Editing a minibinder against a Hahella GreA/GreB domain protein

The target is a Hahella protein containing a GreA/GreB transcription elongation factor C-terminal domain. The site is a mostly helical surface with a neighbouring patch of strands, approached by a 68-residue minibinder. All structures and binding outcomes here are computed, and none has been measured in the lab.

Target sequence: MIKADVIQQIISQLEDSLNIAVASAKAAHETATHEESVAENKYDTFGLEAAYLAEGLSRQVDELTQALQMYRNGKFVDFEDDMVRLGALVTLESEDGECRNYFLGPAGGGIEVRIGEESCKVVTPTSPLGQAMMGKSVDDEVSMLINGEHHLYNVLQAK

Starting binder: QLERLKKLFPLFAEQLENQFGRSPTIDELEEMVYDDDDDSEFGFLSDRMRPNFRLFVRLYRREERRAR

The two are predicted to dock like this:
């Protein structure tokens, strides 16, 4: 798995997500300003609440725009050591021997990209898994609490 | 007003499709936005998305009740 290919796929998915978020914000704005959404009496708050939704979606558009800029402007190269840090491409092995790839990115947590038959999920430093793996090195154990259960992983690769 | 929210819902569902593996239903979306034990290991719902989707679900359910 090549880090540059992961970055290109993250950018592609952020572009798609941004287009959908823009469409959502526009549609919510039209809902909030439509004549039928104007309050017909003092107890009808639908138009005001639709406007809050439209504003929230506009902030999401801004967030996606900033995330996209971070990836387009960032330099993401393979590191010379095996320490997990921001921009690392990491392979974790579960107790069952299942291996999964993660990219520790500045934004876009939850994005999954596919490169050939392999996949990679984006995690951020503020996410539980990102916090648990930050600063680890190959052969270190990563543990975290998921739905009340402890899960253990071993760092197989970090680049 | 419910019909307008029904037209908005596919756009919200599409935002989650890559992360969820398929478009969620309105019931699944409601469960996600109010689940205190969410799948946050990957940051599944961002701090921005959760309030937006929670507001949408609240509006949808209220207008659904009004239509009965």
């Amino acid at each position: 798995m090549i880090k540059a290919d992961v970055i290109q796929q993250i950018i592609s998915q952020l572009e798609d997500s941004l287009n959908i978020a823009v469409a959502s914000a526009k549609a919510a704005h039209e809902t909030a300003t439509h004549e039928e959404s104007v309050a017909e009496n003092k107890y009808d708050t639908f138009g005001l609440e639709a406007a809050y939704l439209a504003e929230g979606l506009s902030r999401q558009v801004d967030e996606l725009t900033q995330a996209l800029q971070m990836y387009r402007n960032g330099k993401f190269v393979d590191f010379e050591d095996d320490m997990v840090r921001l921009g690392a491409l990491v392979t974790l092995e579960s107790e069952d021997g299942e291996c999964r790839n993660y990219f520790l990115g500045p934004a876009g947590g939850g994005i999954e990209v596919r490169i050939g038959e392999e996949s990679c999920k984006v995690v951020t430093p503020t996410s539980p898994l990102g916090q648990a793996m930050m600063g680890k090195s190959v052969d270190d154990e990563v543990s975290m609490l998921i739905n009340g259960e402890h899960h253990l992983y071993n760092v197989l690769q970090a680049k | 007003q419910l019909e307008r929210l029904k037209k908005l819902f596919p756009l919200f569902a599409e935002q989650l499709e890559n992360q969820f593996g398929r478009s969620p239903t309105i019931d699944e979306l409601e469960e996600m936005v109010y689940d205190d034990d969410d799948d946050s290991e990957f940051g599944f719902l961002s701090d921005r998305m959760r309030p937006n989707f929670r507001l949408f679900v609240r509006l949808y359910r209220r207008e659904e009740r009004r239509a009965r």

The binder's first helix lies along the target from I20 to H34, and its third helix from F46 to E63. Between them, a binder loop places F42 on the target's strands. Each step is compared with the parent sequence, meaning the best design so far.

1. D38->N/M49->Q ranks about level with the parent sequence, which stays. Binder loop position 38 has no lasting target contact with either residue, and position 49 in the third helix only grazes target Q60 before and after. That may be why losing a charge and adding polarity matter little.

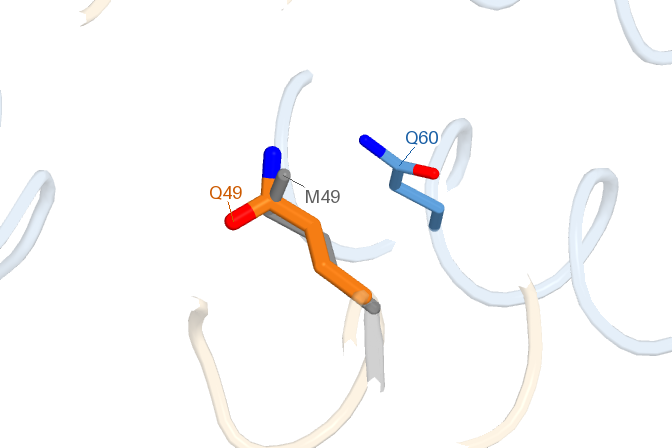
M49->Q beside target Q60, with the old side chain gray, the new one orange and the target's residues blue. The close-ups each come from a single predicted structure, whose polar contacts are dashed; a bond that most other predictions lack is treated as absent in the text.

2. D39->L is expected to be a weaker binder and is dropped. Neither side chain at this loop position holds onto the target, yet the pose shifts: binder R4 leaves target H34 and E36 for E35 and F46. Replacing a charge with a hydrophobic group may affect the loop, but the local contacts don't explain the result.

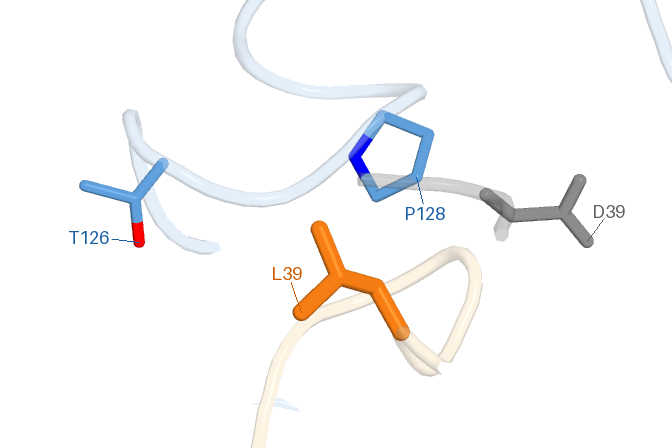
D39->L near target T126 and P128, with the old binder laid onto the new pose.

3. P51->R ranks better and becomes the parent sequence. Neither residue makes steady contact with the target, although binder L59 now packs against target F46. Proline lacks a backbone amide hydrogen and arginine suits helices well, so the gain plausibly comes from a better-formed third helix.

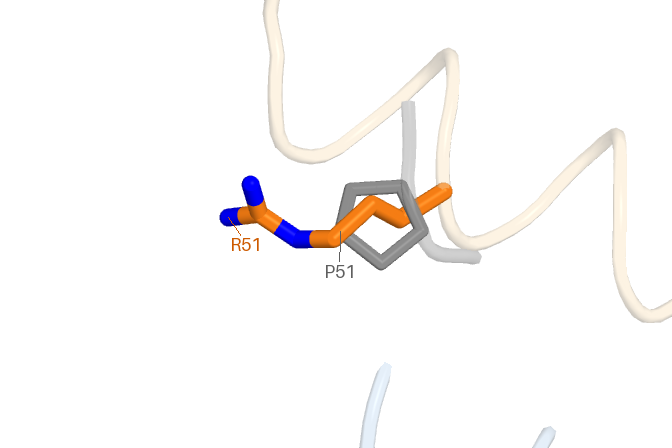
P51->R, with no target residue close enough to be drawn.

4. With G43->A/R58->H, predicted binding is essentially unchanged, and neither edit is kept. Binder loop position 43 loses its faint touch on target G109 and G110. In the third helix, H58 hydrogen bonds to target E49 where arginine formed a salt bridge, so a polar partner may be enough there.

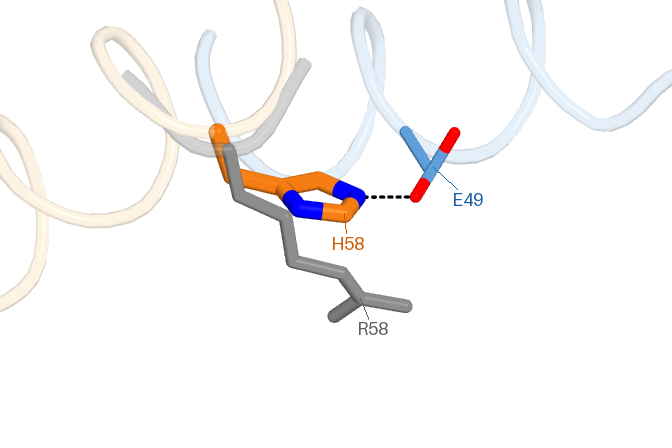
R58->H beside target E49.

5. L8->Q/L55->F is far less likely to bind, by the model, and is discarded. In the parent sequence, binder L8 rests on target A27 and A28, and binder L55 on target L53. The variant has no reliable pose. A polar amide on the alanine patch or a bulky ring against the target's leucine could each be responsible.

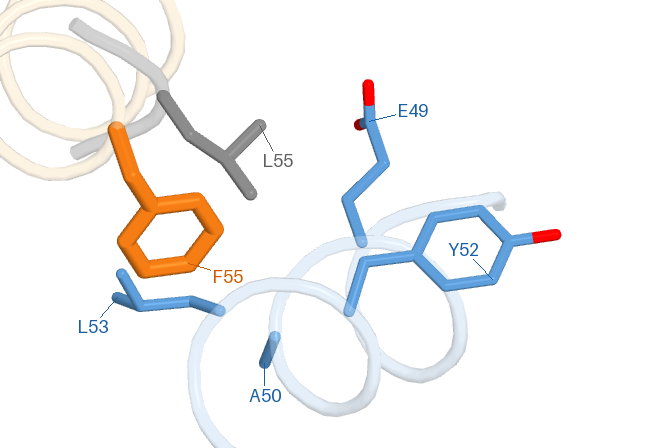
L55->F near target E49, A50, Y52 and L53, with the variant laid onto the earlier design's pose.

6. R62->K leaves the ranking about where it was, so arginine stays. Lysine at this third-helix position preserves the salt bridge to target E49 and adds a hydrogen bond to T45. Either long, positive side chain appears to serve.

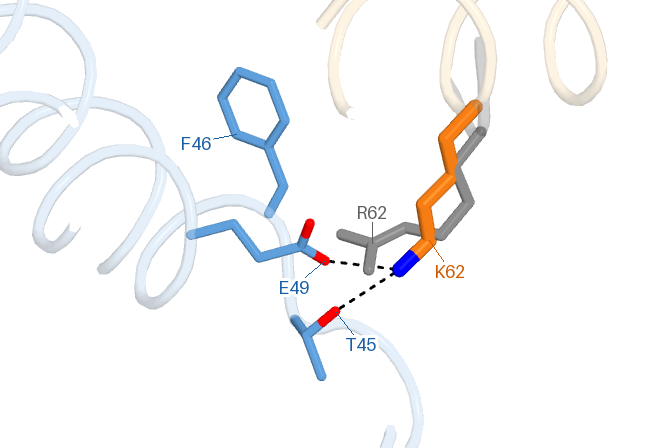
R62->K with target T45, F46 and E49.

7. L8->F/E63->I ranks far worse and is rejected. Binder F8 only brushes target A27, where leucine sat against both A27 and A28, while binder position 63 still packs on target F46. The pose shifts, and binder R4 loses target H34. The ring may fit the alanine patch poorly, though the lost charge at 63 could also contribute.

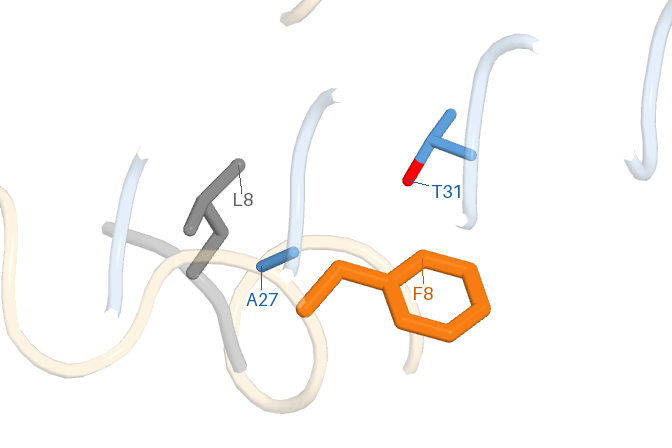
L8->F near target A27 and T31, with the old binder laid onto the new pose.

8. Q1->R/R66->L is about as likely to bind as the parent sequence, by the model, and is not adopted. At the binder's N-terminus, R1 keeps the contact with target F46 and adds salt bridges to E35 and D44. At the other end, L66 gives up arginine's bridge to that same D44. The gain and loss may cancel.

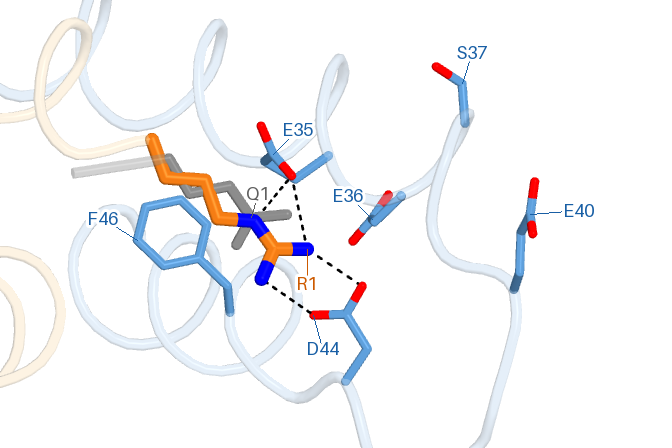
Q1->R among target E35, E36, S37, E40, D44 and F46.

9. N52->D/F56->Y is expected to be a much weaker binder, so the parent sequence stands. Binder N52 hydrogen bonds to the target's G56 backbone and to Q60, and packs on G56 and L57. Aspartate retains only the G56 packing, binder Y56 still meets target L53, and the pose moves. Aspartate cannot donate hydrogen bonds as asparagine does, a plausible cause, but the added tyrosine hydroxyl is not tested separately.

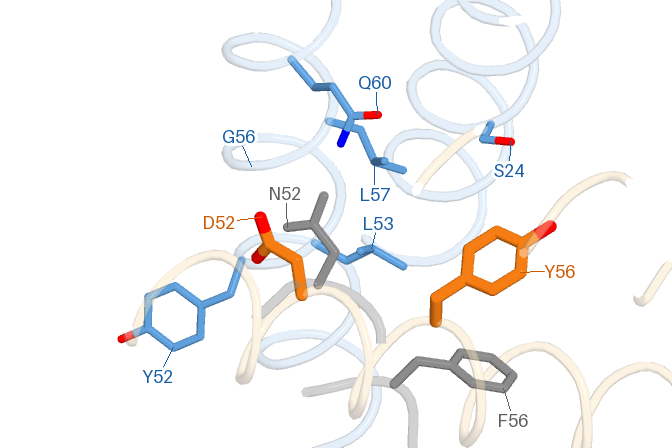
N52->D/F56->Y with target S24, Y52, L53, G56, L57 and Q60.

10. L5->F/L55->M ranks worse and is set aside. Both binder positions keep their partners, 5 on target F46 and 55 on target L53. However, binder R4 loses its hydrogen bond to target H34, and binder L59 comes off F46. The new shapes may disturb nearby packing despite remaining hydrophobic, though which edit matters is unclear.

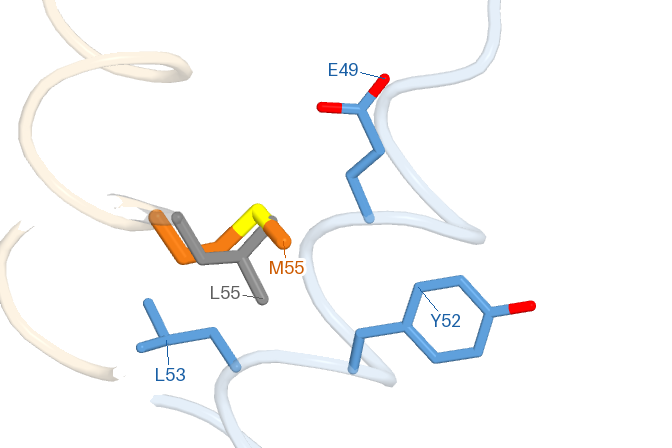
L55->M beside target E49, Y52 and L53.

11. R62->Y is less likely to bind, by the model, and is not kept. The salt bridge to target E49 disappears, and tyrosine finds no steady partner. Since lysine is tolerated in step 6, positive charge seems to be what this binder position needs.

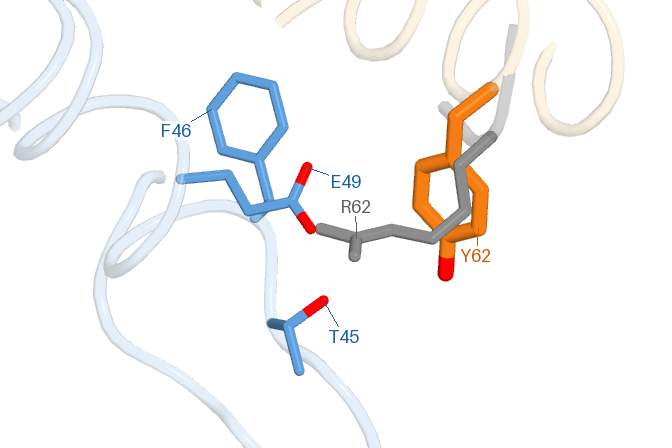
R62->Y near target T45, F46 and E49.

12. N18->H/L59->I makes no real difference to the ranking, and the parent sequence remains. Binder position 18, in the first helix, goes from skimming target D16 and I20 to skimming Q13 and S17. Binder I59 holds target F46 and E49 but loses A50, suggesting that another aliphatic side chain can do most of leucine's job.

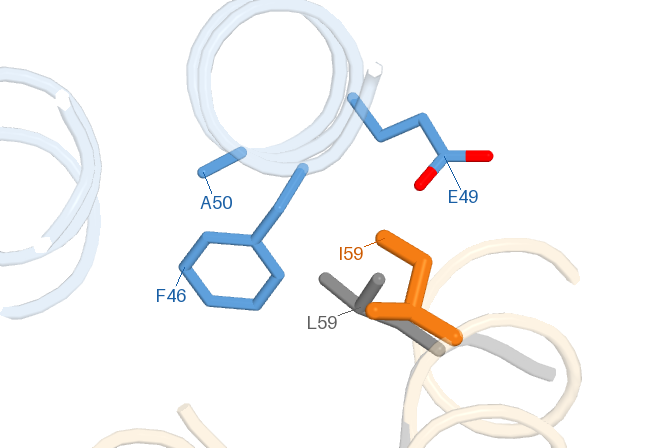
L59->I against target F46, E49 and A50.

13. For Q1->T/L59->G, the expectation is a far weaker binder, and both edits are dropped. No dependable pose emerges. Glycine removes the side chain that covered target F46, E49 and A50, and tends to destabilize helices. That makes it the likelier cause, although binder Q1 also touches F46 in the parent sequence.

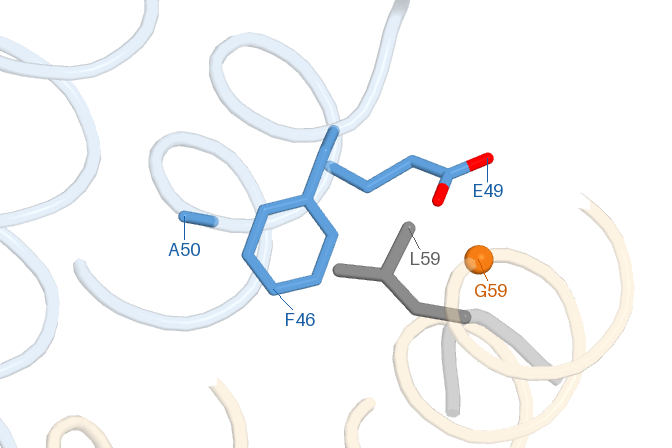
L59->G beside target F46, E49 and A50.

14. F53->Y/L59->M ranks better, and both edits enter the parent sequence. Binder Y53 lightly touches target Q60, where phenylalanine had no steady contact, and binder M59 covers the same target F46, E49 and A50 as leucine. In the first helix, N18 gains a hydrogen bond to target S17, while Q15 loses its bonds to target S24 and Q60. Flexible methionine may fit more comfortably, but neither edit can be credited alone.

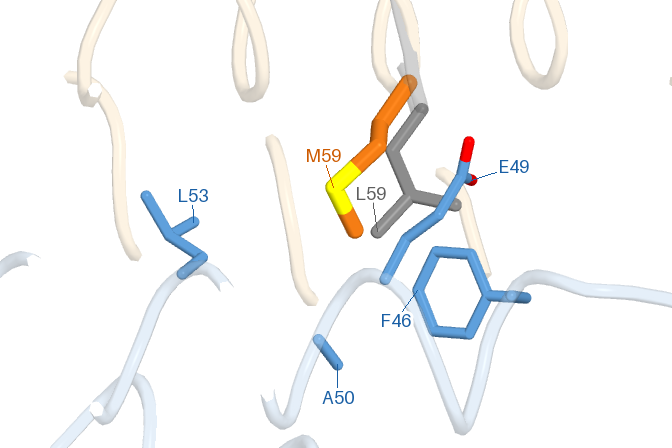
L59->M with target F46, E49, A50 and L53.

15. Q1->H is expected to bind about as well as the parent sequence and is not carried forward. Glutamine now only grazes target E35 and F46, whereas histidine packs on F46 and hydrogen bonds to D44. Extra contacts from a presumably mobile chain end seem to add little.

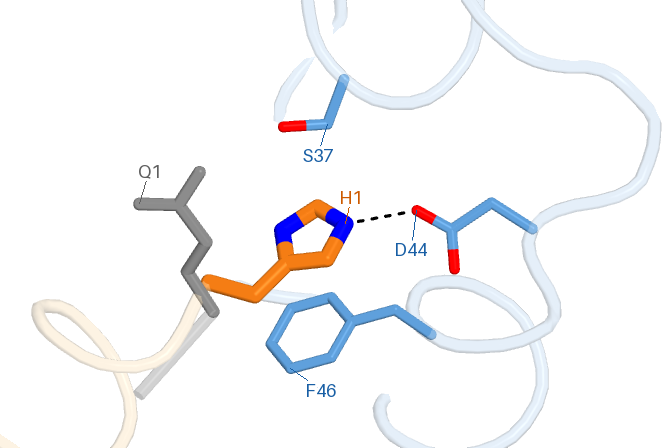
Q1->H near target S37, D44 and F46.

16. R4->Q/K7->E holds roughly the same rank, leaving the parent sequence in place. In the first helix, Q4 keeps the packing on target T31 and the hydrogen bond to H34, but no longer packs on H34. Binder position 7 has no steady contact with either charge, which may explain why the reversal is tolerated.

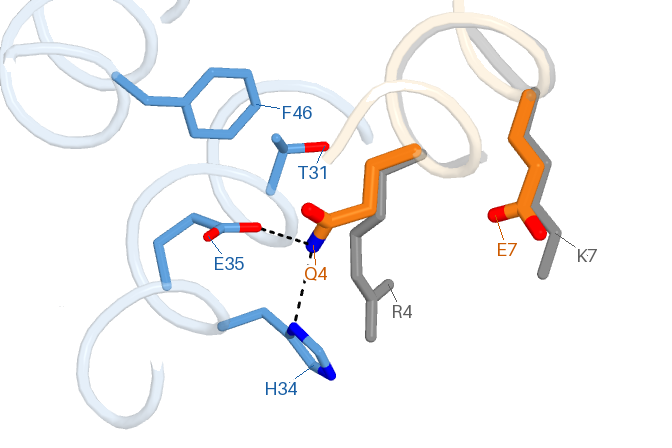
R4->Q/K7->E with target T31, H34, E35 and F46.

17. R4->Q alone also ranks alongside the parent sequence and is not retained. This time binder Q4 packs on target T31 without bonding to H34. Neither arginine's charge nor that hydrogen bond appears essential.

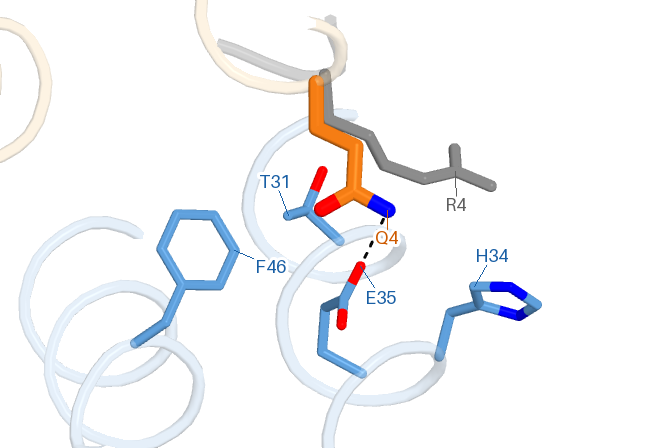
R4->Q alone with target T31, H34, E35 and F46.

The best design overall comes from step 14 and carries P51->R/F53->Y/L59->M. It ranks far better than the starting binder, with a confidently predicted interface.

Final binder: QLERLKKLFPLFAEQLENQFGRSPTIDELEEMVYDDDDDSEFGFLSDRMRRNYRLFVRMYRREERRAR

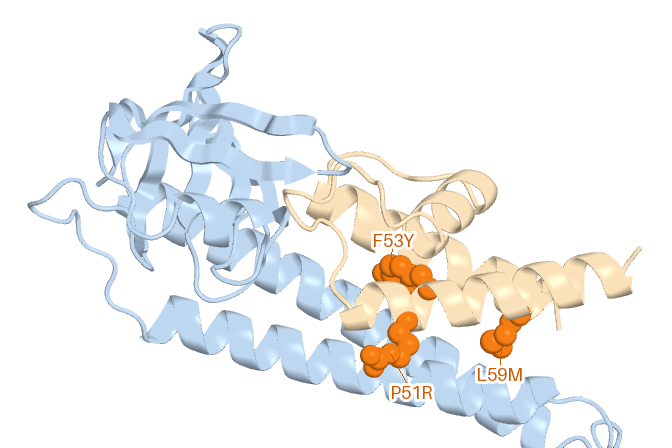
The whole final complex, with the target pale blue, the binder pale orange and side chains that differ from the start as orange spheres.

For this target, the predictions favor a hydrophobic core of binder L5, L8, L11, F12, L55, F56 and M59, covering the target's alanine-rich helix face and its F46, L53 and L57. Leucine is the safest choice at 5, 8 and 55, and position 59 suits methionine, leucine or isoleucine. Binder F42 packs on target Y102, V123 and L129, though no step varies it.

Around that core, the predictions favor asparagine at binder 52 for target G56 and Q60, arginine or lysine at 62 for target E49, and helix-friendly arginine over proline at 51. Binder positions 1, 4 and 7 tolerate the polar swaps in steps 15 to 17. The clearest things to avoid are leucine at 39 and tyrosine at 62. On evidence from paired edits only, the predictions also disfavor glutamine at 8, phenylalanine at 5, 8 or 55, methionine at 55, aspartate at 52 and glycine at 59.